# Reshaping a minibinder against a tick lipocalin

Our target is a lipocalin from Rhipicephalinae.

Target sequence: MLPVIVTSFISIAAAHFDYPGRPTIDDLPKFYQPKQITYLVIRSYISKVHGQDPICIHNKVHNLTGANLYFEQTYTYKSGDLEISHRLPVKATISRKDGYDVAPFMEAVTTNVFQLKRNYYFHYYDDKAHCAVLTFKDYSGTLRCELHTWKTTASYTYYGNCHDEYKYQCPGRQSHYVYLRDCPNAV

Starting binder sequence: GRLDELERELGEHLVAGDAAAADATLEEYRRAIATYSPAELAEYRSLVRQVDQVRIWAFPRDN

Co-folded model of the target and the binder:
């Protein structure tokens, strides 16, 4: 007797079974409210500038109008005793593929001379913990994960389900904590 | 000048998605600016900042 296929079923879109309750396009305005400050708290990668990995990375949301999100990202690194912060304006166009079970998509472009691009997926949003999980593929095609919070919850040690979703999206990656107690607006 | 040419080359490689070529251009840029006086660098302050942003946004690393 031939063995009946024991594992013949493939969980269709097993990578798409991130969690029940996948975010909708309407969840983005709940997280990216006008004038909101969001922090990148945990990421699966480093990006050294002048030998240092930037910290206190945060976004000041200007507005989300129609499908366009406008924000200014700030990075901080130290040079001797000085803290140096650089601001980077970003426009993100938000969409979701109709007819597909995928997360909302954010095409982010910097408004500097290089027009740097990141295509983010907005995989998870927790409206109680005020946190979100984003992924993008870098220029080399490597998947990168980010856990973001509102400023008010950036110093917390508990991120609800966002931490579990972050680990699900980038399993086996070293986590880099880039929010520090002395980051601006960390009260 | 030389920095303007390197800026153009870097932009072309980034549009093409050629991470290795972009990284090589960034190394040429680093060597070029090492020869600049503070007064010369002040003229290029905005470009210097924006090239640093390329390193931050375009070249994530695992560790």

Every structure and outcome here is a computed prediction, and none has been checked by experiment.

## The binder's helices and the target's F114 loop

We begin with V15Y, in helix 1, and it is predicted to be helpful. Neither valine nor tyrosine keeps a steady hold on the target here, so direct contacts don't explain the gain. Y15 stays, and this becomes our working design, the one each new step builds on and is compared with.

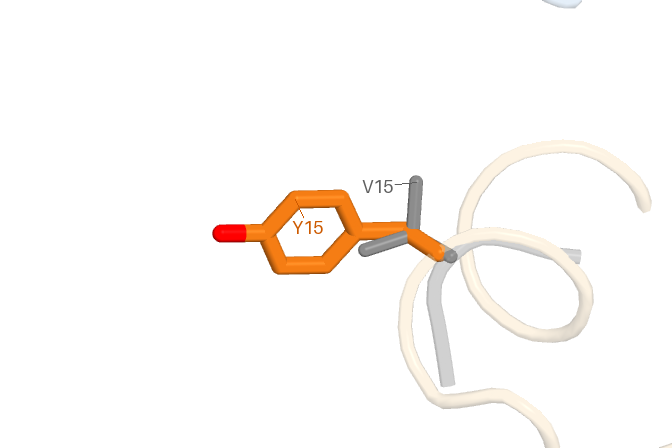
V15Y, with the old side chain in gray and the new in orange; target residues, blue when drawn, are too distant to appear. In every panel, a dashed line is a polar contact in that particular model; the text counts only contacts that most of the models share.

Next comes Q50I+V51I, in helix 3, and predicted affinity decreases sharply. The binder's Q50 lies against target residues N112, V113 and F114 and hydrogen bonds to the V113 backbone. Isoleucine still touches V113 and F114, but its hydrocarbon side chain cannot make that bond. Next door, I51 loses the contact valine has with F114. Either loss could be responsible.

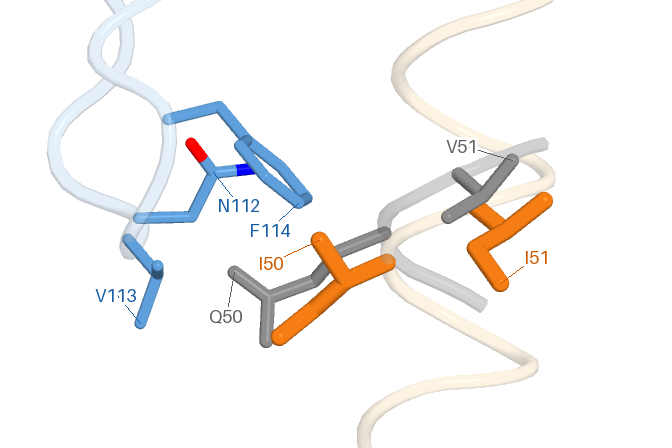
Q50I+V51I beside target residues N112, V113 and F114.

## The binder's C-terminal tail

A19K+P60F underperforms in silico. Position 19, in helix 2, meets the target's Y139 as either alanine or lysine. In the tail, P60 nestles against target residues Y45, F136, D138 and R144, with a hydrogen bond from its backbone to R144. Phenylalanine reaches S47 and R118 but lets go of R144. Elsewhere, the binder's A58 leaves Y139, and its D62 backbone bonds to the target's H176. Proline restricts the backbone, so it may hold the tail in a useful shape.

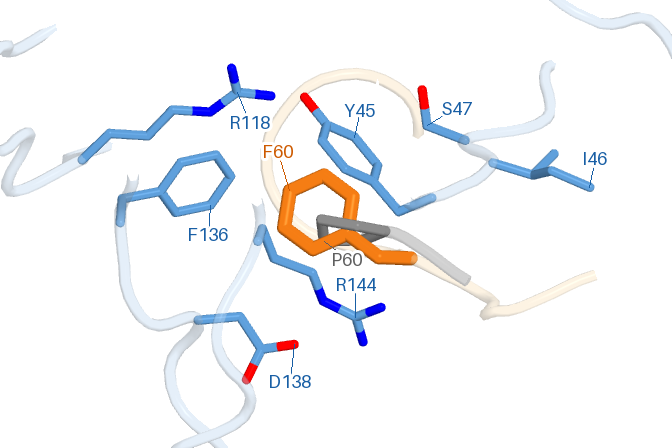
P60F among target residues Y45, S47, R118, F136, D138 and R144.

Now take A19L+A58W+D62F, which is predicted to destabilize the complex greatly. The larger side chains at 19 and at 58, the end of helix 3, still rest on the target's Y139. In the tail, D62 forms a salt bridge with the target's R144, whereas uncharged phenylalanine finds no lasting partner. The binder's P60 also loses its bond to R144 and its contact with F136, and the binder's L14 leaves Y139. A loosened tail is a plausible cause, though we cannot separate the three substitutions.

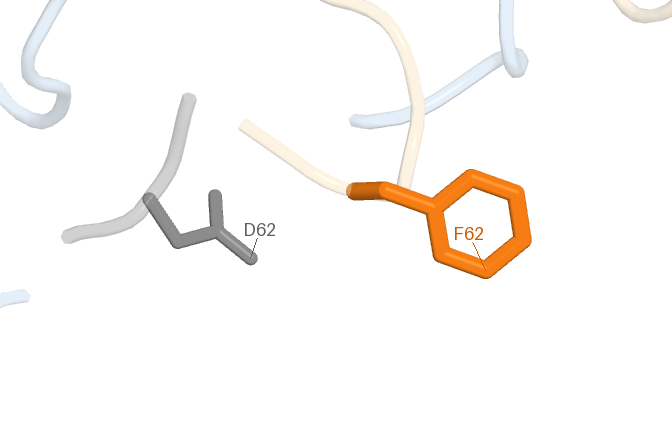
D62F, with the old binder superimposed on the new pose and no target residue near enough to draw.

## Along helix 3 and its flanks

With V51L alone, predicted affinity decreases steeply. Both side chains touch the target's F114 from helix 3, so the contacts offer no explanation. Perhaps the longer, differently branched leucine fits the available space poorly. Notice that a chemically conservative substitution can carry a large predicted cost.

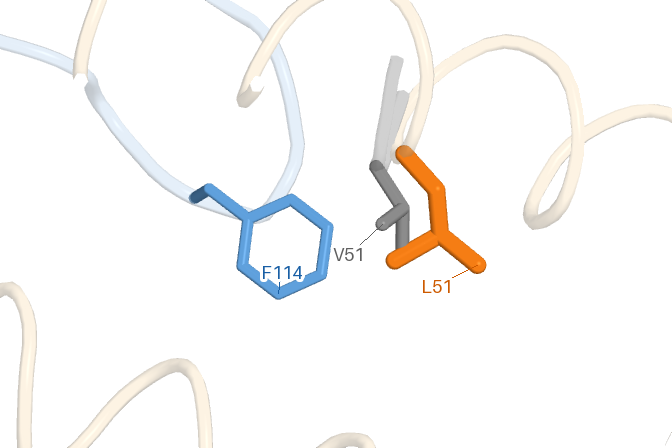
V51L next to the target's F114.

The pair L10I+Q53V is predicted to be harmful. In helix 1, position 10 keeps its contact with the target's F114. In helix 3, Q53 hydrogen bonds to the target's Y75, N112 and R87 backbone, while valine merely leans on L88. The binder's Q50 and D52 find new bonds, but Q50 loses its bond to V113, and the binder's L14 and A19 slip off F114 and Y139. This site probably prefers an amide, which can both donate and accept hydrogen bonds.

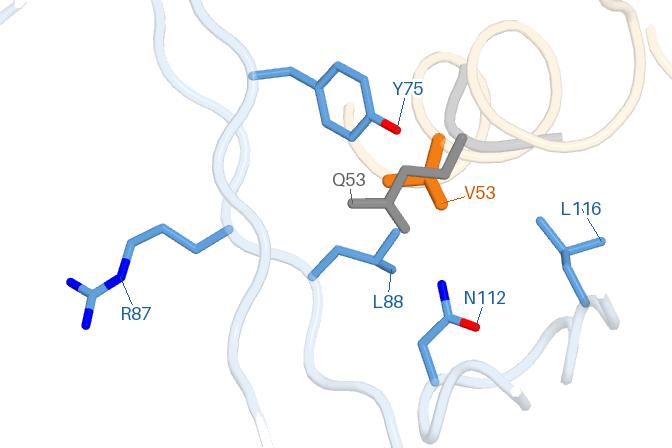
Q53V with target residues Y75, R87, L88, N112 and L116.

What about E7D+F59R+D62L? It underperforms badly in silico. Beforehand, E7 in helix 1 touches the target's F114, and in the tail F59 has no steady partner while D62 pairs with the target's R144. The variant cannot be placed reliably on the target, so its contacts are unknown, though leucine has no charge with which to keep a salt bridge.

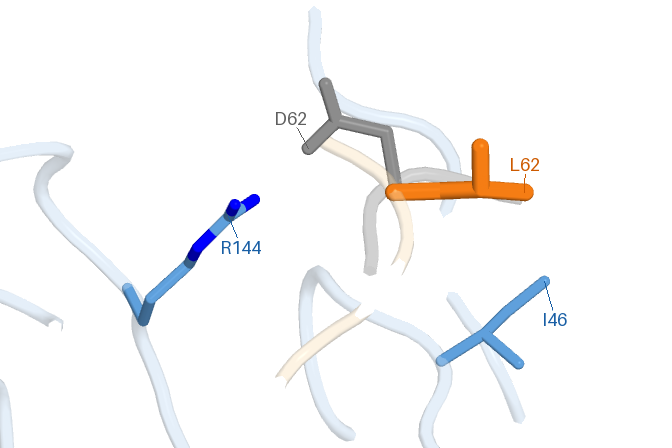
D62L near target residues I46 and R144.

D52V+R61Y is predicted to destabilize the complex severely. On helix 3, D52 touches the target's V49 and hydrogen bonds to H50; valine keeps V49 and reaches H86, but gives up H50. In the tail, position 61 retains its backbone-to-backbone bond with the target's I46, while its packing moves from K48 to I46. The binder's P60 also parts from F136. The lost histidine bond is one suspect, and the new aromatic ring another.

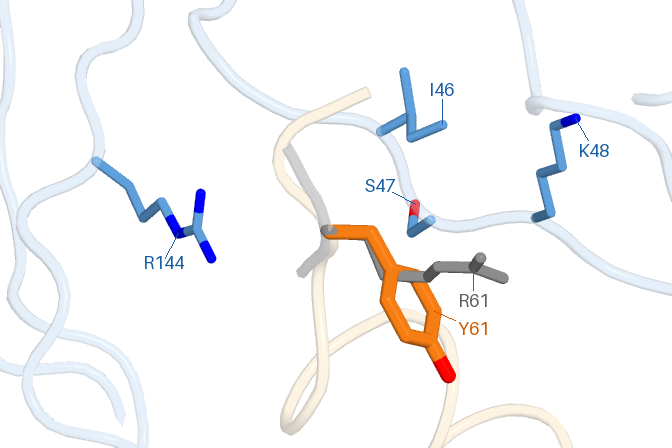
R61Y alongside target residues I46, S47, K48 and R144.

For L47R+R61W, we see a large decrease in predicted affinity. L47, in helix 3, sits against the target's F114, and arginine abandons that contact, as we might expect when a charge replaces a greasy side chain. The binder's L14 also leaves F114, and its A19 leaves Y139. Tryptophan at 61 behaves like tyrosine, touching the target's I46 and keeping the backbone bond. Poorer packing around F114 may be to blame, but W61 could contribute.

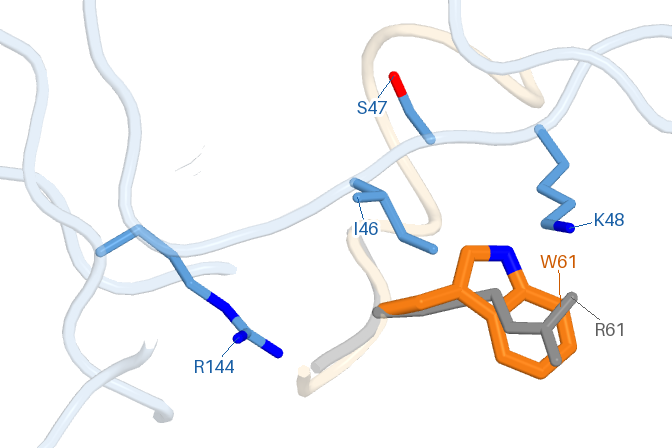
R61W alongside target residues I46, S47, K48 and R144.

The next step, G17W+V54Y, is predicted to be very harmful. Tryptophan, in the loop after helix 1, gains contacts with the target's D138 and Y139 that glycine lacks. Tyrosine, in helix 3, meets the target's F114 and L116 just as valine does. Meanwhile, binder residues A19, R49 and D52 lose Y139, H86 and V49, respectively. The added bulk may keep the binder from seating properly.

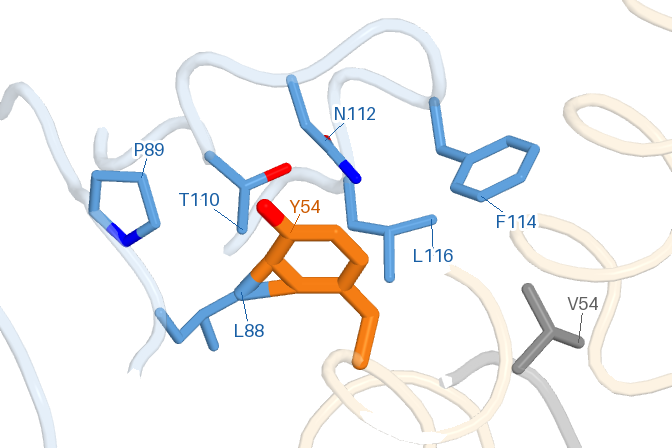
V54Y near target residues L88, T110, N112, F114 and L116, with the old binder superimposed on the new pose.

G11Q+Q53K+P60W underperforms by a wide margin in silico. In the working design, G11 of helix 1 only grazes the target's F114, Q53 bonds to the target's Y75, R87 and N112, and P60 sits by Y45 and R144. No trustworthy arrangement emerges for the variant. Crowding, the new charge or the loss of proline's rigidity could each play a part.

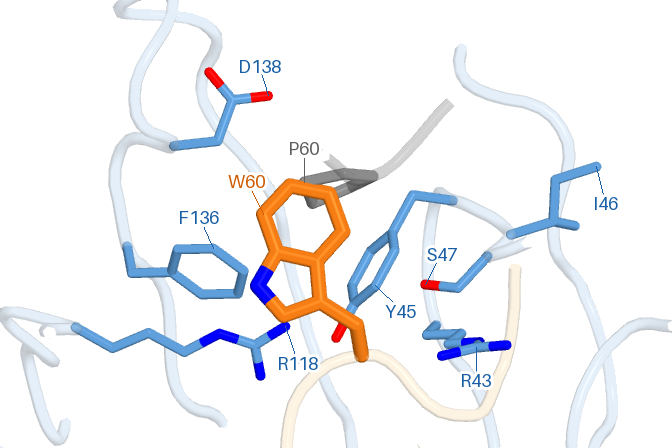
P60W near target residues R43, Y45, R118, F136 and D138, with the variant superimposed on the earlier design's pose.

With V54M+P60K, predicted affinity decreases. Flexible methionine keeps valine's partners, the target's F114 and L116, and adds L88, T110 and N112. Lysine, however, holds none of proline's contacts. The binder shifts, gaining contacts along helix 3 while its E7 leaves the target's F114 and its L14 and A19 leave Y139. Whatever methionine may offer, it doesn't appear to make up for releasing position 60.

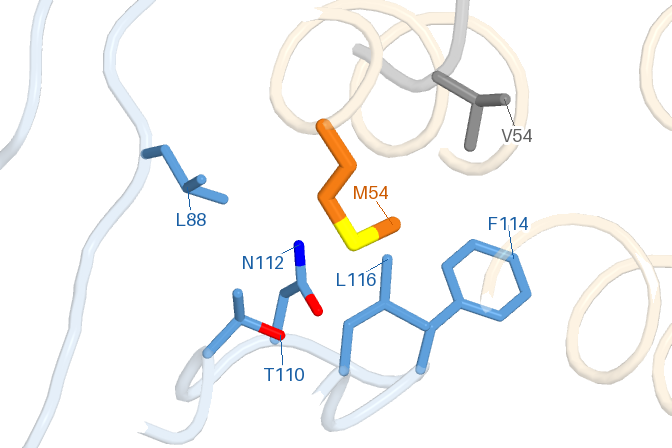
V54M among target residues L88, T110, N112, F114 and L116, with the old binder superimposed on the new pose.

L14Q+L47V is predicted to destabilize the complex strongly. From helix 1, L14 touches the target's F114, L116 and Y139, while L47 meets F114 from helix 3. The variant's placement is too uncertain for us to read new contacts. Making one leucine polar and shortening the other probably weakens the hydrophobic surface that receives F114.

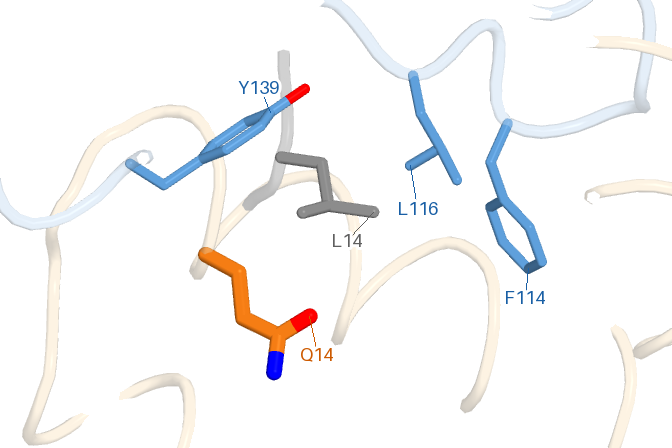
L14Q by target residues F114, L116 and Y139, with the variant superimposed on the earlier design's pose.

## Helix 2 and the rim

Now consider D23E+R61E, which outperforms the working design in silico. In helix 2, D23 has no steady partner, and the longer glutamate just brushes the target's S140. E61 keeps the backbone bond to the target's I46 and moves its packing from K48 to I46. Tyrosine and tryptophan do that too, so charge is a likelier explanation: the target's K48 and R144 are nearby and should suit an acid better than an arginine. Neither substitution is tested alone, and we carry both forward.

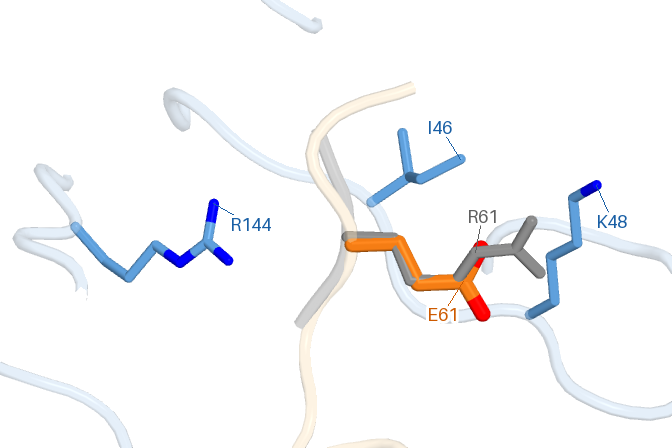
R61E with target residues I46, K48 and R144.

A22V+I33E+A34D, all in helix 2, is predicted to stabilize the complex. None of these positions holds on to the target before or after. Elsewhere, the backbones of the binder's Q50 and D52 gain bonds to the target's N112 and Y75. The binder's E7 moves from F114 to V113, and its L14 and A19 leave Y139. The effect seems indirect, perhaps through helix packing or overall charge. All three substitutions join the working design.

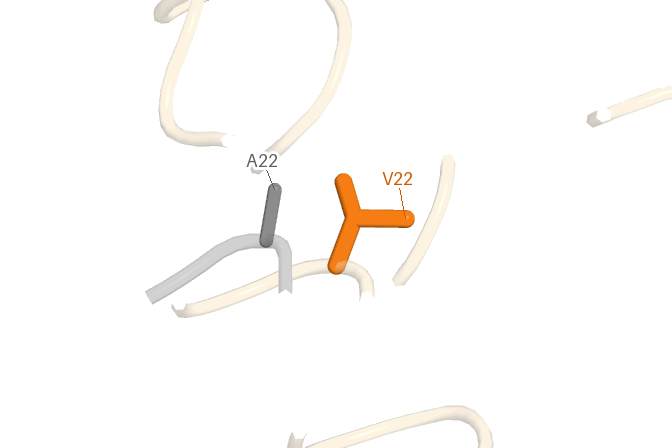
A22V, with the old binder superimposed on the new pose and no target residue near enough to draw.

## The target's strands and the neighboring loop

Q50E+W57E, in helix 3, is predicted to be harmful. E50 preserves glutamine's contacts with the target's N112, V113 and F114. W57 hydrogen bonds to the target's Q73 and spreads its ring across L88, V90, A108, T110, L116, K117 and R118. Glutamate retains only R118, adding a bond from its own backbone. Despite new contacts from the binder's V54 and I56, vacating this largely nonpolar pocket is the likely cost.

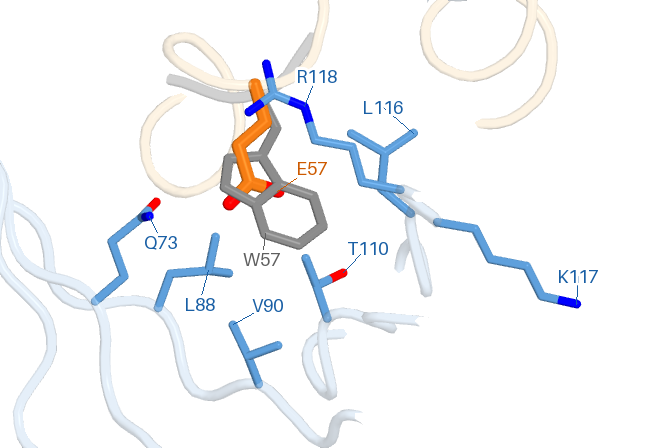
W57E among target residues Q73, L88, V90, T110, L116, K117 and R118.

With L10Y+V51Y, predicted affinity decreases dramatically. Both tyrosines, one on helix 1 and one on helix 3, still touch the target's F114. The binder's Q53 and V54 gain contacts, but its L14 and W57 both lose the target's L116. The rings may crowd F114 and displace their neighbors, which would fit the poor showing of the other variants that enlarge V51.

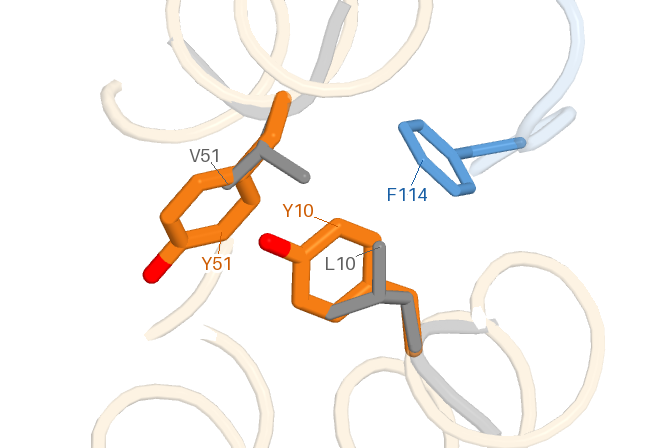
L10Y+V51Y around the target's F114.

## The whole interface

The best design overall carries V15Y+A22V+D23E+I33E+A34D+R61E. It far outperforms the starting binder in silico, and its interface is predicted with confidence.

Final binder sequence: GRLDELERELGEHLYAGDAAAVEATLEEYRRAEDTYSPAELAEYRSLVRQVDQVRIWAFPEDN

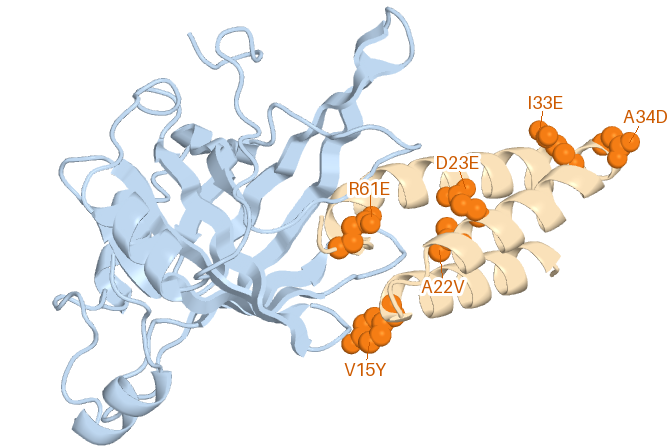
The final complex, with the target in pale blue, the binder in pale orange and side chains that differ from the start as orange spheres.

So what does this target want? Around its F114 and L116, the predictions favor closely fitting aliphatic side chains: leucine at binder positions 10, 14 and 47, and valine at 51 and 54. They favor tryptophan at 57 for the pocket on the target's strands, and the hydrogen-bonding Q50, D52 and Q53 along helix 3. In the tail, they favor proline at 60, then acids at 61 and 62 near the target's K48 and R144.

Most of these preferences are inferred from combined substitutions, so hold them loosely. Still, the predicted gains come from the rim and from positions off the interface. The predictions favor leaving the center intact, which means avoiding extra bulk or polarity in the hydrophobic cluster around F114, nonpolar replacements for hydrogen-bonding residues, and the loss of the tail's proline or salt bridge.